Shaping a minibinder against a bacterial acyltransferase

A phenylalanine near the start of the chain marks our site on the target, a bacterial acyltransferase. Nearby runs a short strand, flanked by loops that carry histidines. The binder is a miniprotein of 63 residues.

Target sequence: MSFAKGIDIRSPHLVEIGHHVSFGKNFTCEVDVRIGNHVLVSSNVSFIGKDHPFEDPSTTVYEAARLDNSFVEVGSDVLIGFGSIIVGSVRVGDGCIIGAGSVVVQDLPPYTVCAGVPAKPIRPRYRHSSEGELQPESPPERVD

Starting binder sequence: MKEWKITKKDNPPYTTYYLESEDGDTVTIDLKKDKEGIFIRITATDSDDMTDGFEIAQDILNQ

Predicted starting complex, target first:
């Protein structure tokens, strides 16, 4: 396990990280976190908690107490794309692929490609063959 | 970083490090290193202590 530069982990109570987990540059984490095995966290990814509450007219946003005890739970065999933000509390299912620049505000299903602001399931991670069997998507061949 | 008294204990399947400050704060670092890789678990009383715990865990793993 190795950590790139700019890592800032400020989880209030718990950090749990499995094996074969890689963090890119500038990873930040403000919440309790559990990460499974074989996880790639790209650069500029942040795990944050919910901000200050804003629905109480008796106080200002600045003076409202920050919400409690958010967490992020990431399964195994997950890719978190460059510049994504995960707003806890959420659970990212095993095998999930999160596209670059996504904002995750809800649980994501396993073995699913998800992206966007807010992030949503787009398609299954693995495409079915014409015979009904799962077929992993091959990377494109290099061109010139 | 504040000053931590560090006690290492063999706690299979982990090696556990107990961090204690003069103020009575605690951090616990559980490390497991085997053929599959490295596992890290850190528990702390607040986020400032967690920052110290993570830096110390990184130093231990880089030895």
């Amino acid at each position: 396990m190795s950590f790139a530069k700019g890592i800032d982990i400020r989880s209030p109570h718990l950090v749990e990280i499995g094996h074969h987990v890689s963090f890119g540059k500038n990873f930040t984490c403000e919440v309790d976190v559990r990460i499974g095995n074989h996880v790639l966290v790209s650069s500029n990814v942040s795990f944050i908690g919910k901000d200050h509450p804003f629905e109480d007219p008796s106080t200002t946003v600045y003076e409202a107490a920050r919400l409690d005890n958010s967490f992020v739970e990431v399964g195994s065999d997950v890719l978190i794309g460059f510049g994504s933000i995960i707003v806890g509390s959420v659970r990212v299912g095993d095998g999930c692929i999160i596209g670059a620049g996504s904002v995750v505000v809800q649980d994501l299903p396993p073995y699913t490609v998800c992206a966007g602001v807010p992030a949503k399931p787009i398609r299954p991670r693995y495409r079915h063959s014409s015979e009904g069997e799962l077929q992993p998507e091959s990377p494109p061949e290099r061109v010139d | 970083m504040k000053e931590w008294k560090i006690t290492k204990k063999d706690n299979p399947p982990y090696t556990t490090y107990y961090l204690e400050s003069e103020d009575g704060d605690t951090v616990t670092i559980d490390l497991k290193k085997d053929k599959e890789g490295i596992f890290i678990r850190i528990t702390a009383t607040d986020s400032d202590d967690m920052t110290d715990g993570f830096e110390i865990a990184q130093d231990i793993l880089n030895q």

All structures and binding outcomes here come from computation, and none has been measured.

In the starting model, the binder's fourth strand pairs with the target's strand. Binder Ile38, Ile40, Ile42 and Ala44 make backbone hydrogen bonds with target His19, Ile17, Val15 and His13, respectively. From the binder's helix, Met50 lies against target Ser11, His13, Leu14 and Val15, while Phe54 and Gln58 meet that phenylalanine, target Phe3. Each step mutates the incumbent, the best design so far. Residues belong to the binder unless marked as the target's.

Step 1. The verdict on D25E/T43W/S47E is improved predicted binding. On the fourth strand, Thr43 only grazes target His13 and Leu14, whereas tryptophan rests against that leucine, plausibly burying more nonpolar surface. In the helix, Glu47 keeps serine's contact with target Arg10 and adds target Pro12, though Phe54 loses target Ile7. Position 25, on the third strand, makes no lasting contact. The credit cannot be divided, and all three mutations enter the incumbent.

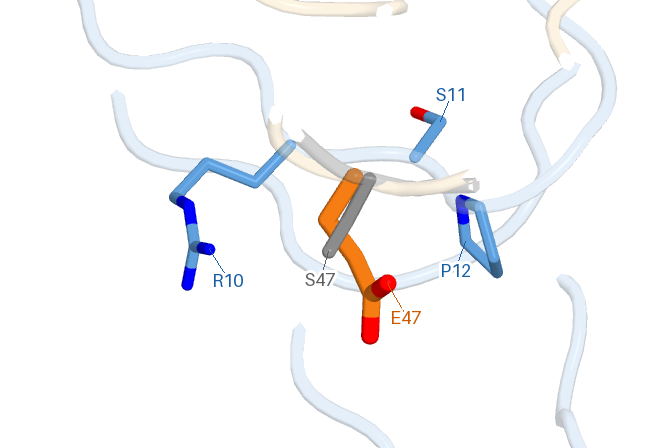
S47E beside target Arg10, Ser11 and Pro12, with the old side chain gray, the new one orange and target residues blue. Each close-up shows one of several predicted models, with close polar atoms joined by dashes; the text counts only contacts that most of the models share.

Step 2. Consider P12D/W43F/M50L, which greatly worsens predicted binding. The model cannot place this variant reliably, so we reason from the old contacts. Phenylalanine offers target Leu14 a smaller ring than Trp43 does, and branched leucine may fit poorly where flexible Met50 lies. Binder Pro12 has no steady target contact but may shape its own loop. The incumbent stays.

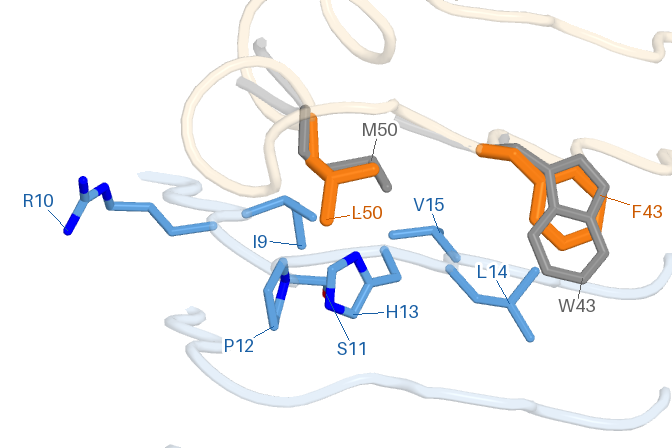
M50L and W43F overlaid on the incumbent's pose, with target Ile9 through Val15.

Step 3. Put simply, I38T/M50L/F54M is predicted to make the binder stick much less tightly. Thr38 keeps the backbone bond to target His19, Leu50 touches the same residues as methionine, and position 54 trades target Ile9 for Val15. Elsewhere, Asp46 and Thr51 lose hydrogen bonds to the backbone of target Pro12 and Ile9, suggesting that the helix sits differently. Nothing is kept.

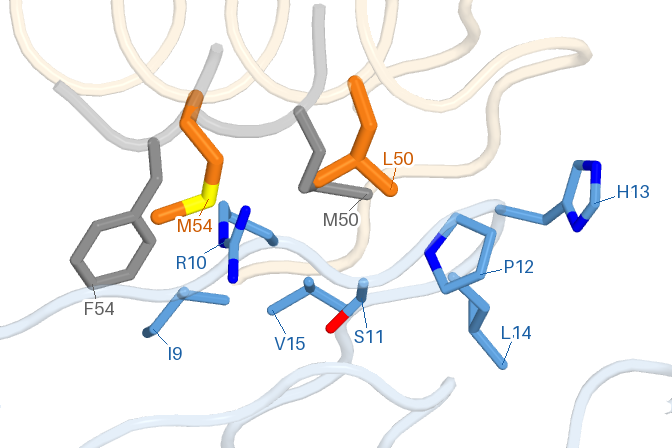
M50L and F54M with target Ile9 through Val15.

Step 4. Introducing F54M alone increases the computed affinity. Where phenylalanine meets target Ile9, methionine reaches target Phe3 and Val15, perhaps because a flexible chain follows this nonpolar surface better. Thr51 again loses its hydrogen bond, so that loss appears tolerable. We can now trace the damage in step 3 to I38T, M50L or both. F54M joins the incumbent.

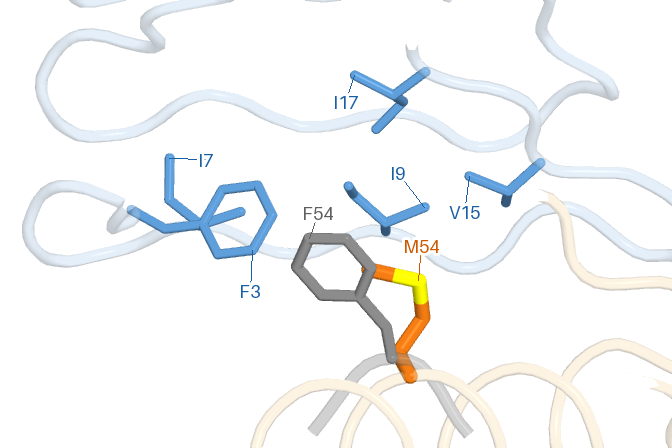
F54M among target Phe3, Ile7, Ile9, Val15 and Ile17.

Step 5. For Q58M, the verdict is essentially unchanged binding in the model. Glutamine and methionine both lean on target Phe3 from the helix. A nonpolar chain should suit that ring, but Met54 loses its own contact with it, and Glu36 stops resting against target His19, so gains and losses may cancel. The incumbent is unchanged.

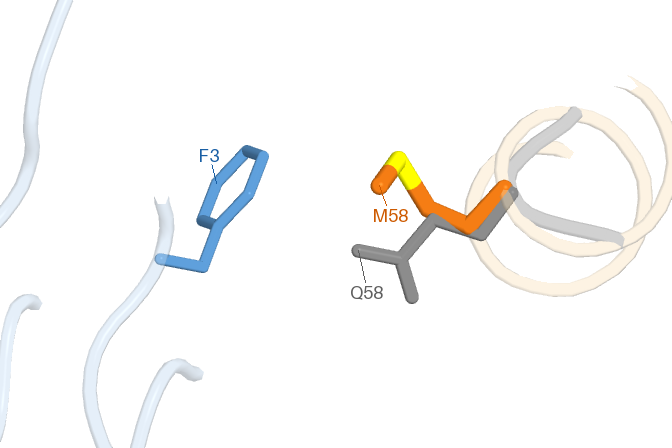
Q58M next to target Phe3.

Step 6. Consider E36T/I40F/A44L, which is expected to weaken binding severely. In the incumbent, loop residue Glu36 has backbone hydrogen bonds to target His19 and His20, while Ile40 and Ala44 pair with target Ile17 and His13. The variant has no dependable pose. Backbone bonds require close approach, which bulkier side chains at 40 and 44 may obstruct. The set is dropped.

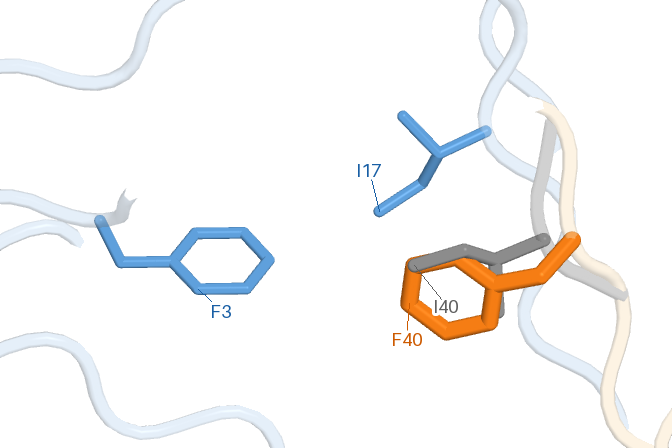
I40F overlaid on the incumbent's pose, with target Phe3 and Ile17.

Step 7. Put simply, K35E/I38S/I40M/Q58M makes the modelled binder stick more tightly. Ser38 and Met40 preserve the strand's bonds to target His19 and Ile17, and Met40 also reaches target Met1, which Ile40 no longer does in the incumbent. Met58 takes over the contact with target Phe3, and loop position 35 stays uninvolved. The added nonpolar contact may help, but no mutation is isolated. All four are carried forward.

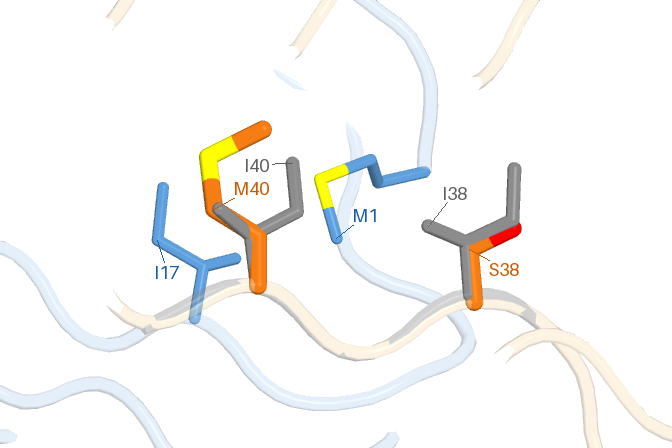
I40M and I38S with target Met1 and Ile17.

Step 8. Introducing F39S/I42R/M50N sharply lowers predicted affinity. With no trustworthy placement, we can only infer why. Serine removes the ring that lies against target Glu16, arginine brings a charge where Ile42 pairs with target Val15, and asparagine is short and polar for Met50's seat beside target Leu14 and Val15. The incumbent stands.

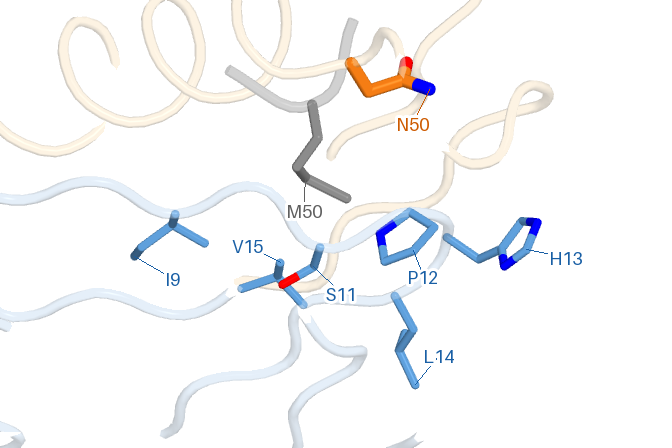
M50N with target Ile9 and Ser11 through Val15.

Step 9. The verdict on R41E is greatly reduced predicted binding. From the fourth strand, Arg41 lies along target Leu14 and Glu16 and, in the incumbent, forms a salt bridge with the latter. The variant finds no settled pose, probably because a shorter, negative side chain turns attraction into repulsion. Here the loss belongs to a single mutation, and Arg41 stays.

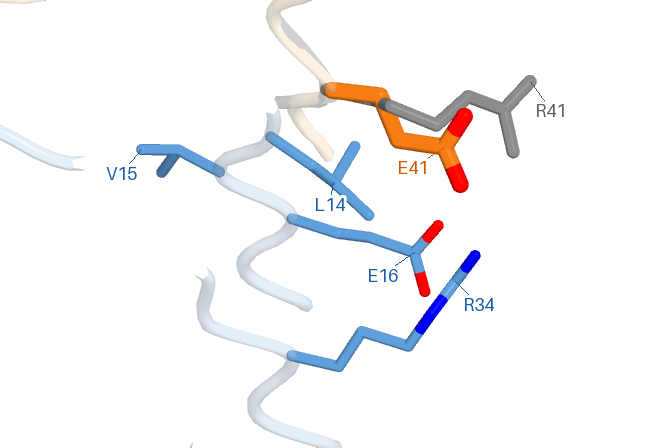
R41E overlaid on the incumbent's pose, with target Leu14, Val15, Glu16 and Arg34.

Step 10. Consider E36Y/G37D/M40G/I42Y, which makes computed binding far worse. Its placement is uncertain. Glycine at 40 removes the side chain touching target Met1 and generally destabilizes strands. Replacing Glu36 and Gly37 may distort the loop beside target His19, and tyrosine at 42 may crowd the pairing with target Val15. None is retained.

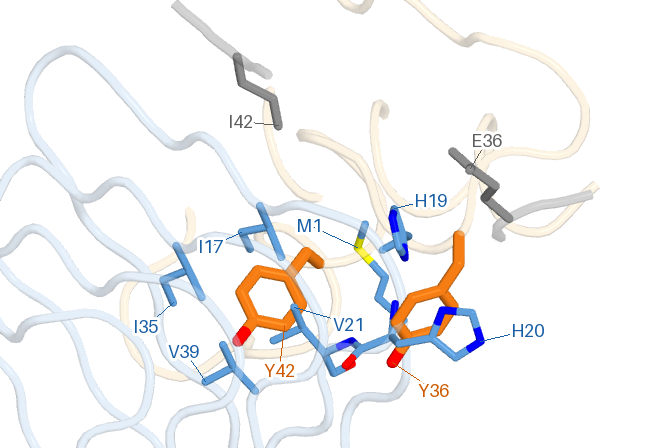
E36Y and I42Y overlaid on the incumbent's pose, near target Met1, Ile17, His19 and His20.

Step 11. In short, S38I/D46S/E47D/M50L is predicted to loosen the binder's hold greatly. The pose shifts. Ser46 lacks the backbone bond that loop residue Asp46 makes with target Pro12, and Asp47, shorter than glutamate, merely brushes target Arg10. Ile38 and Leu50 keep their predecessors' partners, though the same partners need not mean the same fit. We keep the incumbent.

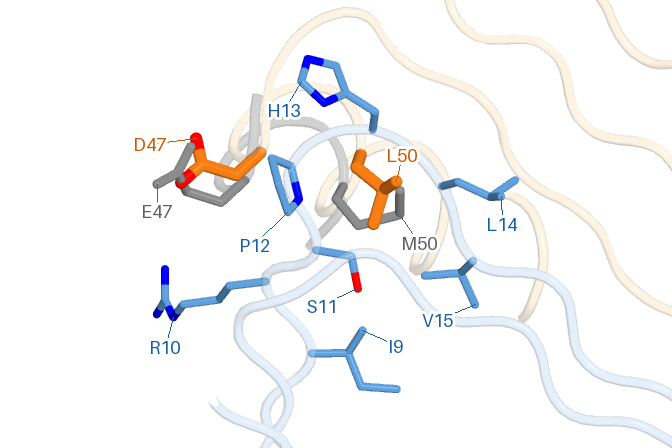
M50L and E47D with target Ile9 through Val15.

Step 12. Introducing E36M/M50Q/L61R cuts the modelled affinity steeply. No reliable complex emerges. Glutamine has roughly methionine's length, so its polarity may be the trouble beside target Leu14 and Val15. Arginine puts a charge where helix residue Leu61 meets nonpolar target Met1, and Met36 alters the loop at target His19 and His20. The variant is set aside.

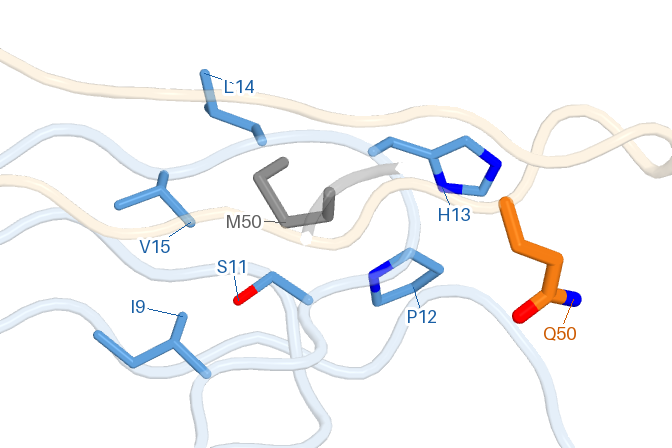
M50Q overlaid on the incumbent's pose, with target Ile9 and Ser11 through Val15.

Step 13. The verdict on S38V/F39Y/M40V/E47S is much weaker predicted binding. Tyr39 adds a hydrogen bond to target Glu16, Thr51 regains its bond to target Ile9, and Val40 and Ser47 keep the existing contacts. However, positions 38 and 46 lose their backbone bonds to target His19 and Pro12. Fraying at both ends of the pairing may outweigh the gains. The incumbent remains.

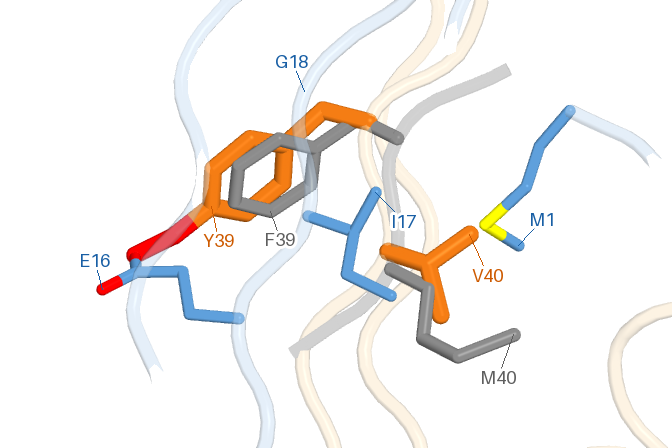
M40V and F39Y with target Met1, Glu16, Ile17 and Gly18.

Step 14. Consider F39L/E47T/D48E/M54K, which badly weakens binding in the model. Met54 covers target Phe3, Ile9 and Val15, whereas lysine only skims target Ile7 and Ile9, as we might expect of a charge on a nonpolar patch. Position 39 moves from target Glu16 to Gly18, Thr47 still meets target Arg10, and neither acid at 48 holds a steady contact. Glu36 and Asp46 lose hydrogen bonds to target His19 and Pro12, and Arg41 leaves target Leu14. Nothing carries forward.

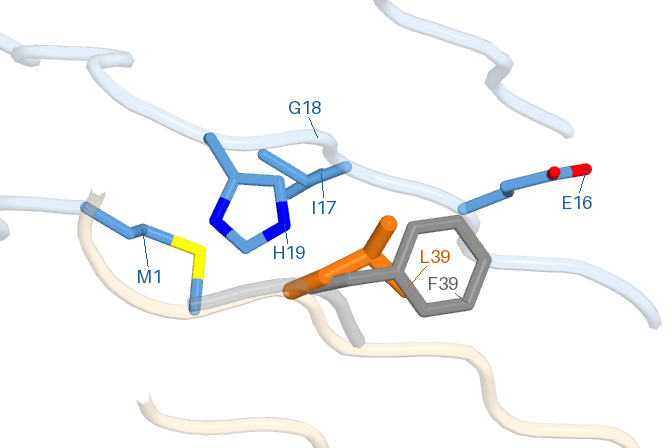
F39L with target Met1 and Glu16 through His19.

Step 15. Put simply, F39K/D48K/M50L is expected to make the binder cling far less tightly. The pose is unresolved. Lys39 might in principle attract target Glu16, but it sacrifices the ring resting there. Lys48 may repel target Arg10, the salt-bridge partner of Asp48 in the starting design, and leucine again replaces Met50. The incumbent holds.

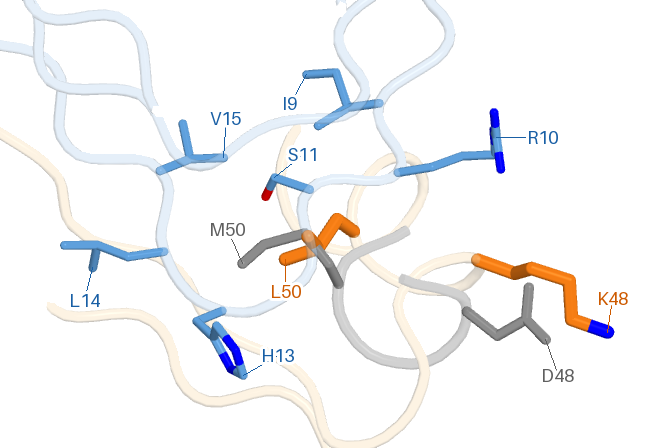
M50L and D48K near target Arg10, Ser11, His13, Leu14 and Val15.

Step 16. Introducing F39E/A44S/M50K greatly decreases computed affinity. No convincing arrangement is found. Glu39 would set an acid beside target Glu16, and Lys50 would press a charge against target Leu14 and Val15. Serine at 44, where the backbone bonds to target His13, looks milder, but its effect cannot be separated. All three are discarded.

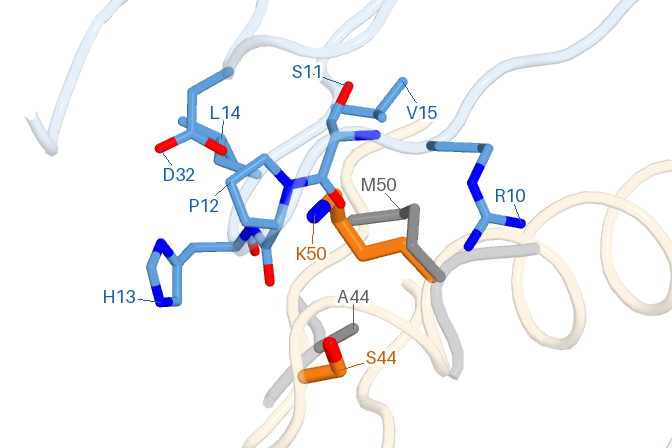
M50K and A44S overlaid on the incumbent's pose, with target Arg10 through Val15 and Asp32.

Step 17. For R41I/W43D/A44H/E47Y, the verdict is a large drop in predicted binding. The model gives no firm placement. Isoleucine cannot replace Arg41's salt bridge to target Glu16, and aspartate is a poor substitute for tryptophan against target Leu14. Rings at 44 and 47 may also crowd target His13 and Arg10. The incumbent is retained.

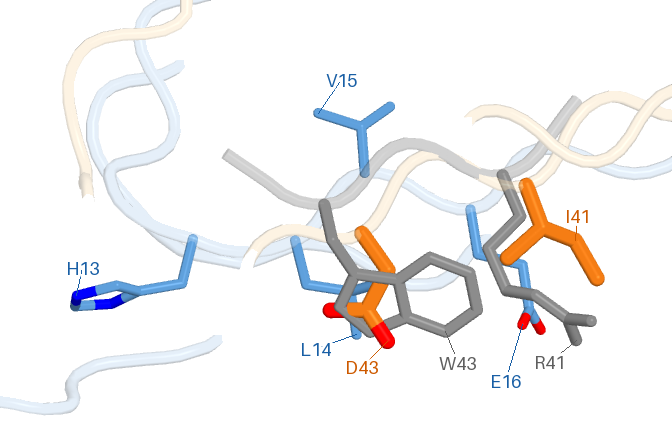
R41I and W43D overlaid on the incumbent's pose, with target His13 through Glu16.

Step 18. Consider M40R/A44T/L61V, which strongly impairs modelled binding. Met40 and Leu61 both touch target Met1 in the incumbent, so charging one and shortening the other plausibly spoils that nonpolar cluster. Threonine adds a branch beside the backbone bond to target His13. Without a secure pose these remain inferences, and the mutations are not adopted.

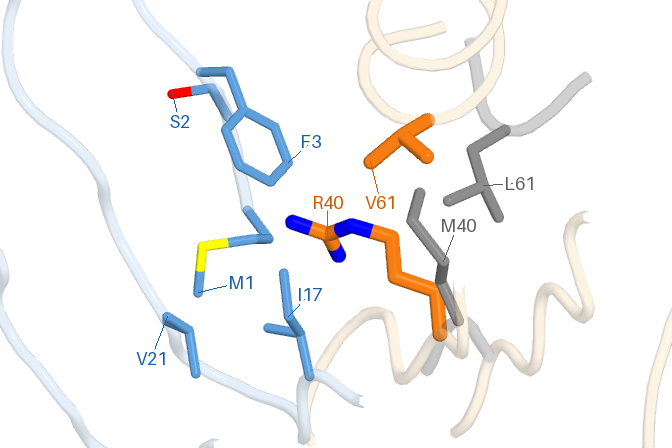
M40R and L61V near target Met1, Phe3, Ile17 and Val21.

The best design overall comes from step 7 and carries D25E/K35E/I38S/I40M/T43W/S47E/F54M/Q58M. It is predicted to bind far better than the starting design, with a confidently modelled interface.

Final binder sequence: MKEWKITKKDNPPYTTYYLESEDGETVTIDLKKDEEGSFMRIWATDEDDMTDGMEIAMDILNQ

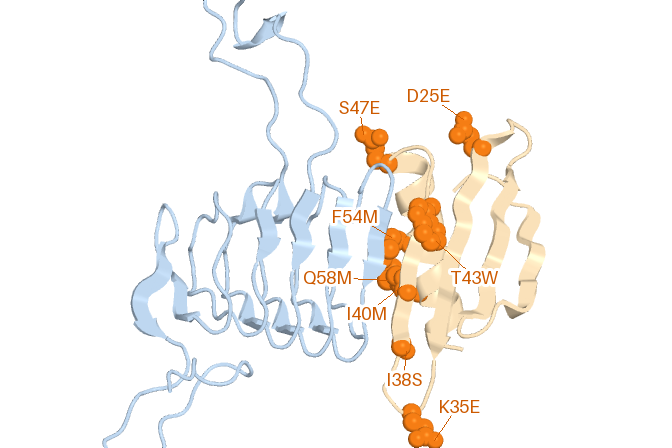
The whole final complex, with the target pale blue, the binder pale orange and side chains that differ from the start as orange spheres.

What does this target want from a binder? The predictions favor a strand and flanking loops whose backbone, from binder position 36 to 46, bonds along the target from His20 to Pro12. On that strand they favor a long, positive arginine at 41 facing target Glu16, with the rings of Phe39 and Trp43 against target Glu16 and Leu14. Nearby, Glu47 reaches target Arg10.

They also favor flexible nonpolar side chains: Met50 against target Ser11 and His13 through Val15, Met54 over target Phe3, Ile9 and Val15, and Met40, helped by Leu61, on target Met1. Position 58 accepts glutamine or methionine. The preferences at 41 and 54 rest on single mutations, while the others are inferred from combinations. Even Met50, whose every replacement accompanies a large predicted loss, is never changed alone. On this evidence, avoid an acid facing target Glu16, charged or polar groups on the nonpolar patches, and changes that crowd the backbone pairing or loosen its ends.